Mutating a nanobody against a DUF6188 family protein

The surface this nanobody covers is a patch of beta strands bordered by loops, where acidic side chains mingle with exposed phenylalanines. It belongs to a DUF6188 family protein from Thermocrispum, and the sequence shown may be just one domain.

Target: MDLGVAGQFIAEATGEFALVVRTDGGVEVRVESDFTVSGNRGTVTYSPDTITDSTVFNWLVGKRIIAAVVDDAGALTMTLADGTKISVPPDEEFEAWTLAGPGARKIVSMPGGELTVFSGDK

Starting nanobody: QVQLVESGGGLVQTGGSLRLSCAASGRTFRLRTVGWFRQAPGKEREFVSSIRLHLGITFYANSVKGRFTISRDNAKNTVYLQMNSLKAEDTAVYYCAAALRSRFGGSKEEEYDYWGQGTQVTVSS

This is the structural model for those sequences.
Amino acid sequence: MDLGVAGQFIAEATGEFALVVRTDGGVEVRVESDFTVSGNRGTVTYSPDTITDSTVFNWLVGKRIIAAVVDDAGALTMTLADGTKISVPPDEEFEAWTLAGPGARKIVSMPGGELTVFSGDK
Amino acid sequence: QVQLVESGGGLVQTGGSLRLSCAASGRTFRLRTVGWFRQAPGKEREFVSSIRLHLGITFYANSVKGRFTISRDNAKNTVYLQMNSLKAEDTAVYYCAAALRSRFGGSKEEEYDYWGQGTQVTVSS
């Protein structure tokens, strides 16, 4: 599934007990399970429960999203124009991530990786 | 490090309405879900309703669907349960509960990390 955020810029990124990315297109992606950030200098795995510095992801602000897709297993990959990838595998017990967008659009990554989609206008 | 305090319980006639409040204090920014449960004398505690604090998505037990409405005021760290068309079988102690992580539905007691002390609702004919 394509999340429809390609071409948007990250306007805010916060990292306290979650990764929360807000775009200039009015989209919020909230990551509440383990995720990885990879780029030209390697890969780092984060556990949201251990992130206590809200500024740790401020360096994401201003970067352009070139893709945000969910595969058949329910894993989310967000790719930025600078080659950064944010990868969120499905969580077997909890909602791994959510999306809130314009028009009351909401997507929930269910336990096990299935998606539940809510649409207001579409 | 989260306290939950319920209020708004009381005595009401069949067909009447009450609004319960669940006020959260402490480190509330970590909360993801608030749920309401109820327990009548001699019965197991049962799920009533839940709300995801960030998305606003709501769930209801079949026995209260269409009569009860859960809502939130995140600025006040408060969740409400509007109970309309009350019946004698709605008589119970109502508990609010909060979770640090979300599971879809939020209908099971073990999914919740914090519990209030409860507020009595009594529906008389």

All structures and binding effects here are model predictions, not experimental findings. Residues are numbered sequentially along each chain, not by an antibody scheme. Mutations are always in the binder, and target residues are labelled as such. Each mutant is made from, and compared with, the running best, initially the starting nanobody.

Could you tell me whether R30P/I57V/F104R tends to improve or spoil binding?

Result: It is predicted to spoil it badly, and is dropped. In the starting design, R30 in CDR1 rests on target F17, I57 in CDR2 on target K106 and F118, and F104 in CDR3 on target M110, T116 and F118. The mutant cannot be placed reliably. Charge in a greasy patch or proline's stiff backbone could be responsible.

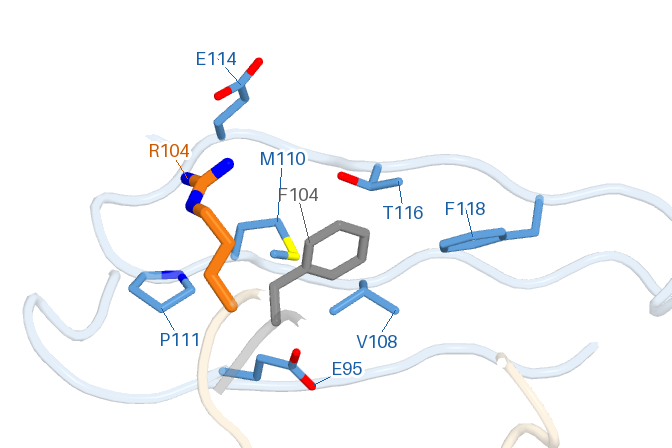
F104R near target E95, M110 and F118, with the old side chain gray, the new one orange and target residues blue. Each close-up shows one of several predicted models, with close polar atoms joined by dashes; a bond that most other predictions lack is treated as absent in the text.

Does L55I/F104G/G106M do anything to binding at all?

Result: Yes, it strengthens predicted binding and becomes the running best. In CDR2, I55 keeps leucine's contact with target T98 and also lies against target A100 and K106, perhaps fitting the strands better. G104 gives up the ring's packing but retains the backbone hydrogen bond to target E95. Position 106 has no steady contact either way. R103 gains target P111, while R101 loses bonds to target E32, S33 and D91. No single mutation can be credited.

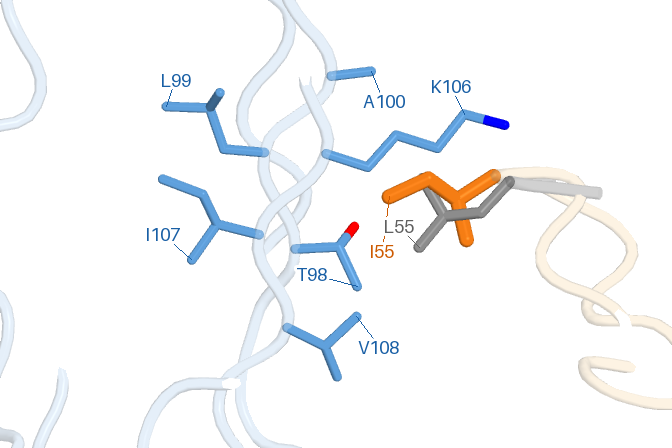
L55I beside target T98, A100 and K106.

What is the effect of G56D on binding?

Result: Positive, by prediction, and it is carried forward. Glycine at this CDR2 position only grazes target K106, whereas D56 hydrogen-bonds to it through its backbone, taking over from I55. A negative charge near the lysine may also help, although no salt bridge appears.

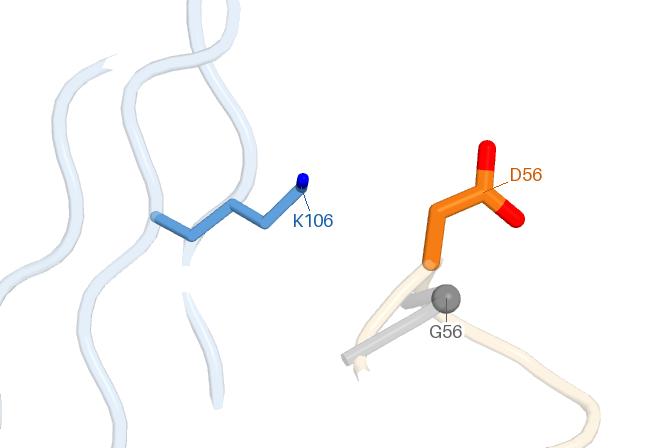
G56D beside target K106.

May I ask whether R52E/S102Y/E110P is bad news for binding?

Result: Yes, the prediction is very bad news, so the running best stays. R52 in CDR2 forms a salt bridge with target E95, and S102 in CDR3 pairs backbones with the same residue. E110 has no lasting contact. No dependable binding arrangement emerges, plausibly because E52 repels the glutamate or tyrosine crowds it.

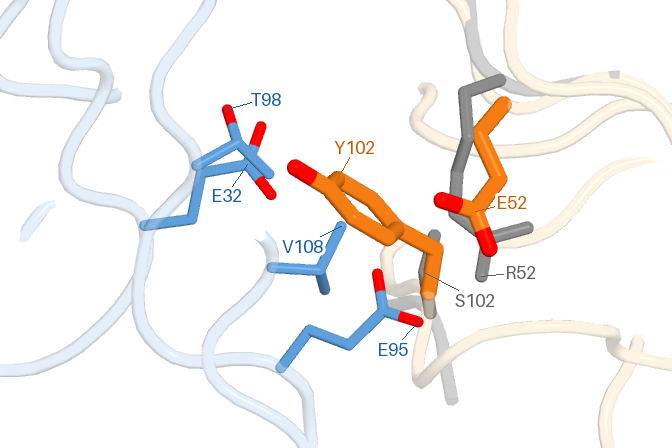
S102Y and R52E laid onto the earlier design's pose, near target E32, E95 and T98.

I'm worried F29A/D56G/G104W might wreck binding. Should I be?

Result: Yes, binding is predicted to worsen, and the mutant is set aside. A29 in CDR1 still touches target F17, and the bond to target K106 returns from position 56 to I55. W104 spreads over target V108, M110, T116 and F118, but its backbone bond to target E95 goes, as does R103's contact with target P111. More hydrophobic contact apparently need not mean a better design.

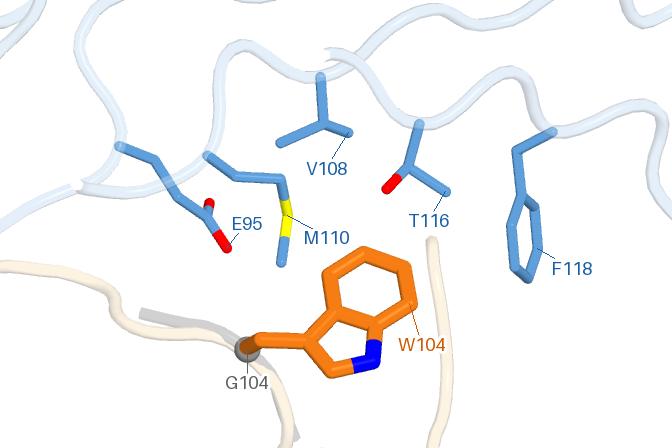
G104W among target E95, V108, M110, T116 and F118.

Would F29L/D56G/L100E be a gain or a loss for binding?

Result: Neither, as modelled, so the running best is unchanged. Leucine replaces phenylalanine against target F17, I55 again takes up the bond to target K106, and position 100 in CDR3 stays without a steady partner. Since removing D56 undoes an earlier gain, the other mutations may compensate, though the contacts do not show how.

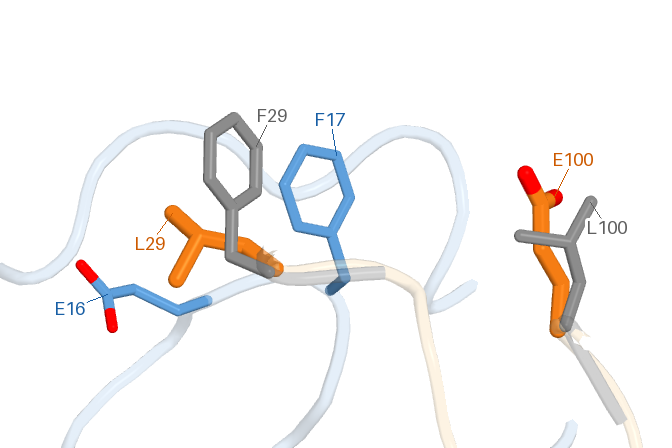
F29L and L100E, with target E16 and F17.

Does F29Y/R30Y/G104D tend to improve or spoil binding?

Result: It is expected to spoil it severely, and is not kept. Both tyrosines maintain contact with target F17. D104 meets target M110 but loses the backbone bond to target E95, and R103 lets go of target E93 and P111. An aspartate probably sits poorly between a hydrophobic patch and an acidic loop.

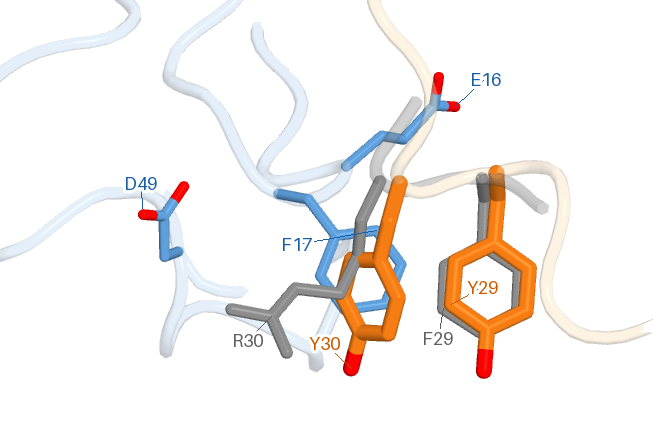
R30Y and F29Y near target E16, F17 and D49.

Does R52H make any difference to binding?

Result: Yes, it weakens computed binding, and the running best stands. The salt bridge to target E95 gives way to a hydrogen bond and close packing, and S102 also settles against that glutamate. R32 and R103 lose hydrogen bonds to the backbones of target E32 and E93, respectively. In this setting, a mostly neutral histidine seems not to make up for arginine's charge.

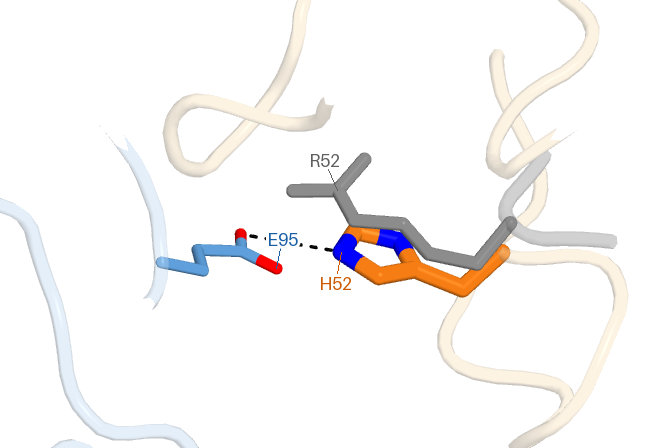
R52H beside target E95.

How does F29Y/I55Y/S102E affect binding?

Result: Negatively, by a wide predicted margin, so it is discarded. The model finds no convincing fit. The original side chains or backbone meet target F17, the strands around target T98, and target E95, in that order. Tyrosine may be too large for the spot I55 fills, and E102 would bring like charges together.

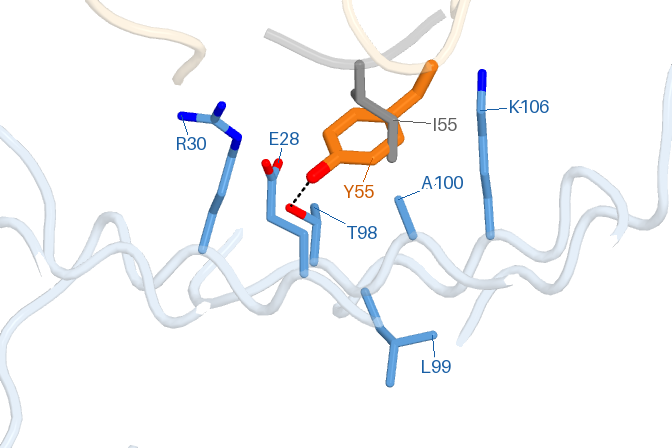
I55Y near target R30, T98, A100 and K106.

If you don't mind my asking, is F29A/V34T/R52H bad news for binding?

Result: No, it is predicted to be good news, and becomes the running best. A29 stays against target F17, and position 34 in CDR1 has no steady contact before or after. H52 again trades the salt bridge for a hydrogen bond and packing at target E95. R101 regains its bond to the backbone of target E32, while R103 loses its bond to target E93. Because R52H alone does worse, the benefit seems to need F29A, V34T or both, perhaps through a change in loop shape.

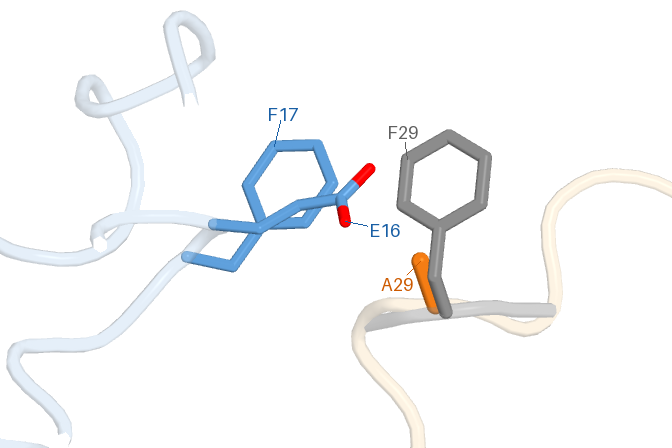
F29A beside target E16 and F17.

Should I worry that L100E/S102H/E109P might wreck binding?

Result: Yes, modelled binding declines, and these mutations are left behind. CDR3 positions 100 and 109 remain without steady contacts, and H102 keeps serine's interactions with target E95. However, G104 loses its bond to that glutamate. R101 leaves target E32 and D91 for target D49, which R30 also pairs with. The larger residue at 102 may be displacing the loop.

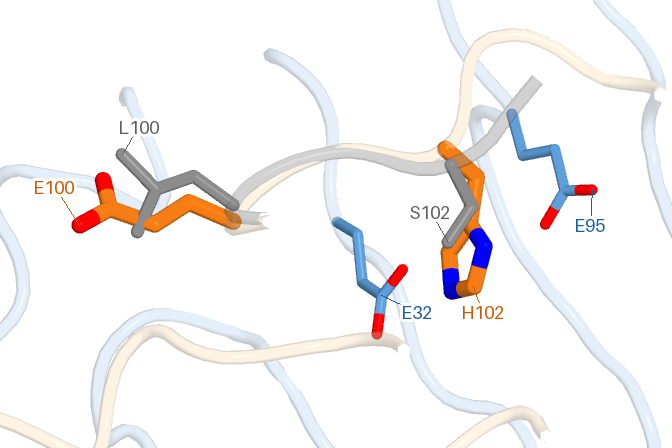
S102H and L100E near target E32 and E95.

Is S102H/S107I/E109P a gain or a loss for binding?

Result: A large predicted loss, leaving the running best in place. H102 still pairs backbones with target E95, and neither 107 nor 109 holds onto the target. I55 gains a bond to target K106, and R101 a salt bridge to target D49. The contacts do not explain the drop.

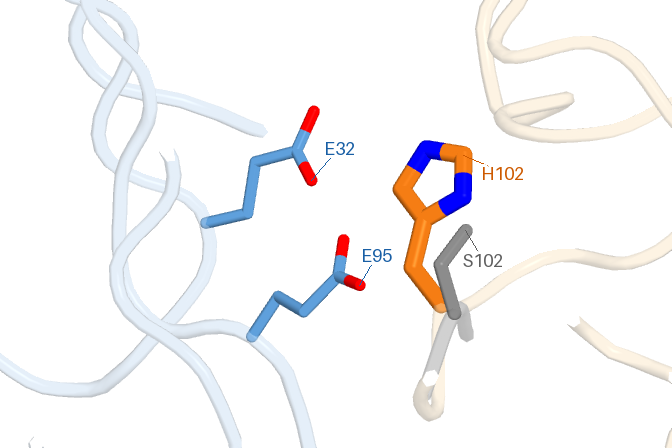
S102H near target E32 and E95.

I would appreciate knowing whether T33V/S102H/E109P tends to improve or spoil binding.

Result: It tends to spoil it in the model, and is not adopted. Position 33 in CDR1 and position 109 make no stable contact with either side chain. H102 stays on target E95 and R103 picks up target E93, but G104's bond to target E95 disappears, again suggesting a disturbed CDR3.

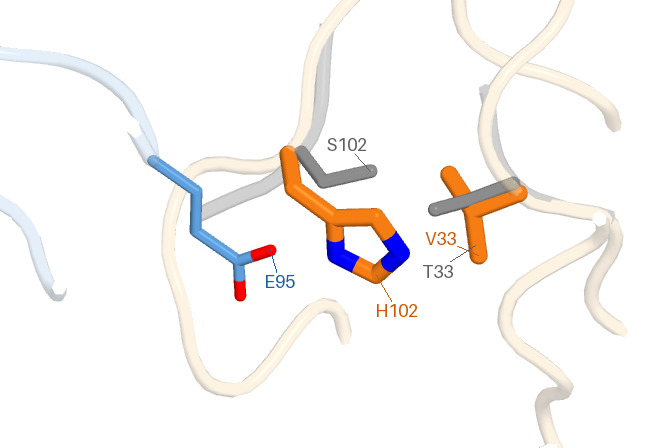
S102H and T33V, with target E95.

Does S102H by itself do anything to binding?

Result: Yes, it greatly weakens predicted binding, so serine stays. Histidine preserves the contacts with target E95, yet G104 loses its bond there and R101 swaps target D91 for target D49. This mutant shows that S102H is enough to do harm. A small side chain probably suits the tight backbone pairing, although the accompanying contact changes vary among the histidine mutants.

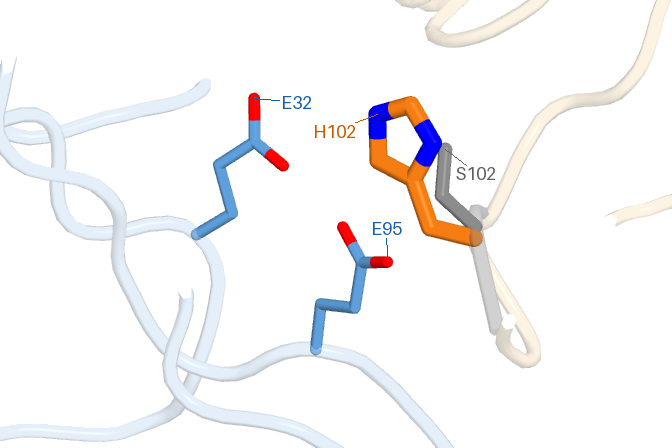
S102H alone, near target E32 and E95.

What is the verdict on D56S/R101T/S102V for binding?

Result: Negative, and strongly so in the prediction, so it is dropped. The mutant has no trustworthy placement. In the running best, D56 bonds to target K106, S102 to target E95, and R101 reaches target E32, D91 and F94. Threonine lacks arginine's reach and charge, a likely contributor, though the other mutations may share the blame.

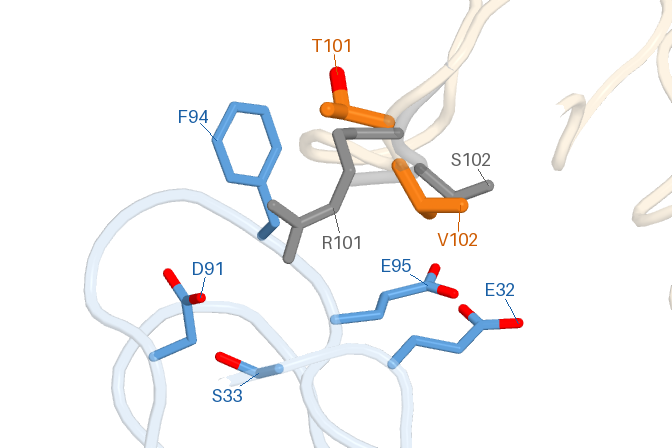
R101T and S102V laid onto the earlier design's pose, near target E32, D91, F94 and E95.

Might R30S/D56G/R103L be bad news for binding?

Result: Yes, computed binding is far worse, and the running best holds. Beforehand, R30 lies against target F17 and bonds to the backbone of target D49, D56 bonds to target K106, and R103 leans on target F94. Afterwards, the binder's position is uncertain. Losing two positive charges beside an acidic surface is a plausible cause.

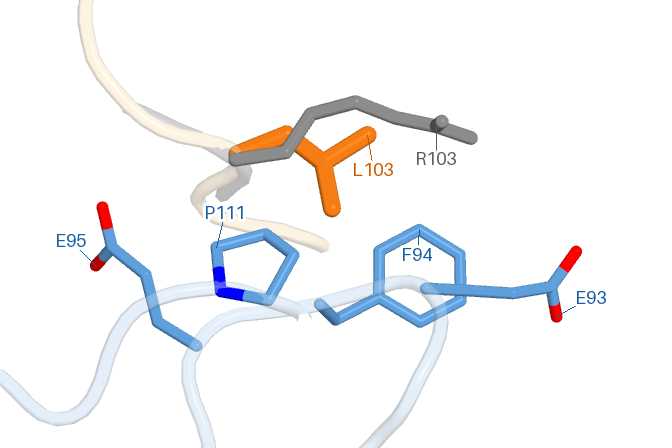
R103L laid onto the earlier design's pose, near target E93, F94, E95 and P111.

I'm worried R30I might wreck binding. Is that justified?

Result: Yes, binding is expected to worsen, so arginine stays. Isoleucine still touches target F17, but its side chain cannot hydrogen-bond to target D49. R101 switches to that aspartate from target E32 and D91. Hydrophobic contact alone seems insufficient at position 30.

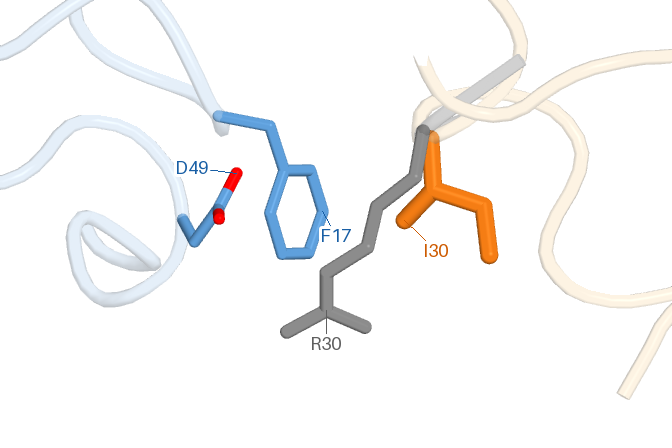
R30I beside target F17 and D49.

Would D56G/R101K/R103D come out as a gain or a loss for binding?

Result: A heavy loss, as predicted, and it is not kept. The model cannot settle on a complex. The mutations affect D56 at target K106, R101 at target E32, D91 and F94, and R103 at target F94. Lysine keeps the charge but lacks arginine's flat, hydrogen-bonding tip, and D103 may be repelled by nearby target E93 and E95.

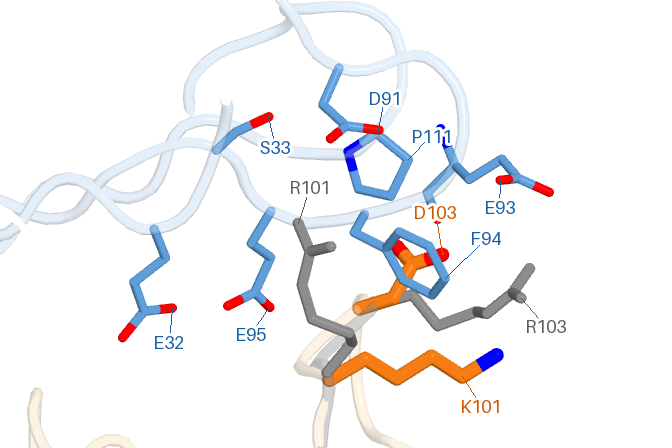
R101K and R103D laid onto the earlier design's pose, near target D91, E93, F94 and E95.

The overall best design combines L55I/F104G/G106M, G56D and F29A/V34T/R52H. It is predicted to bind far better than the start, with moderate confidence in its modelled interface.

Final nanobody: QVQLVESGGGLVQTGGSLRLSCAASGRTARLRTTGWFRQAPGKEREFVSSIHLHIDITFYANSVKGRFTISRDNAKNTVYLQMNSLKAEDTAVYYCAAALRSRGGMSKEEEYDYWGQGTQVTVSS

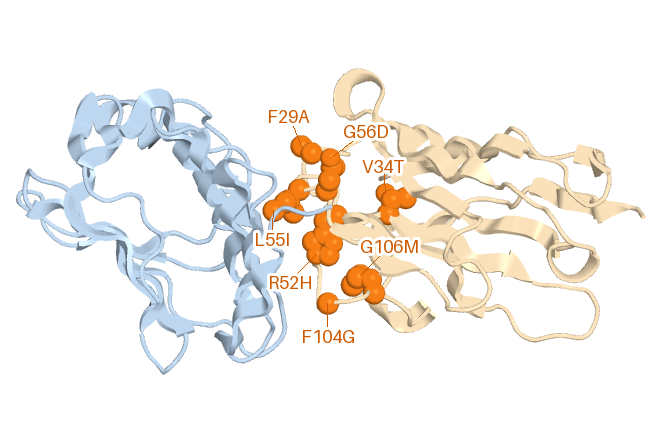
The final complex, with the target pale blue, the binder pale orange and side chains that differ from the start as orange spheres.

So what does this target want from a binder? The predictions favor arginines facing its acidic loops and their phenylalanines. Binder R30 meets target F17 and D49, R32 meets target F17 and E32, R101 spans target E32, D91 and F94, and R103 rests on target F94. Only R30 is tested by itself, so the case for the others is less direct.

Around target E95, the predictions favor backbone hydrogen bonds from a small S102 and from G104, plus a hydrogen-bonding side chain at 52. Histidine is preferred there only together with A29 and T34. On the strands, they favor isoleucines at 55 and 57, covering target T98, A100, K106 and F118, with D56 beside the lysine.

The predictions argue against bulk at 102 and against stripping away the arginines. Mutants that put acids at 52, 102, 103 or 104 also fare badly, though always alongside other mutations. Large hydrophobic side chains at 29 and 104 appear dispensable.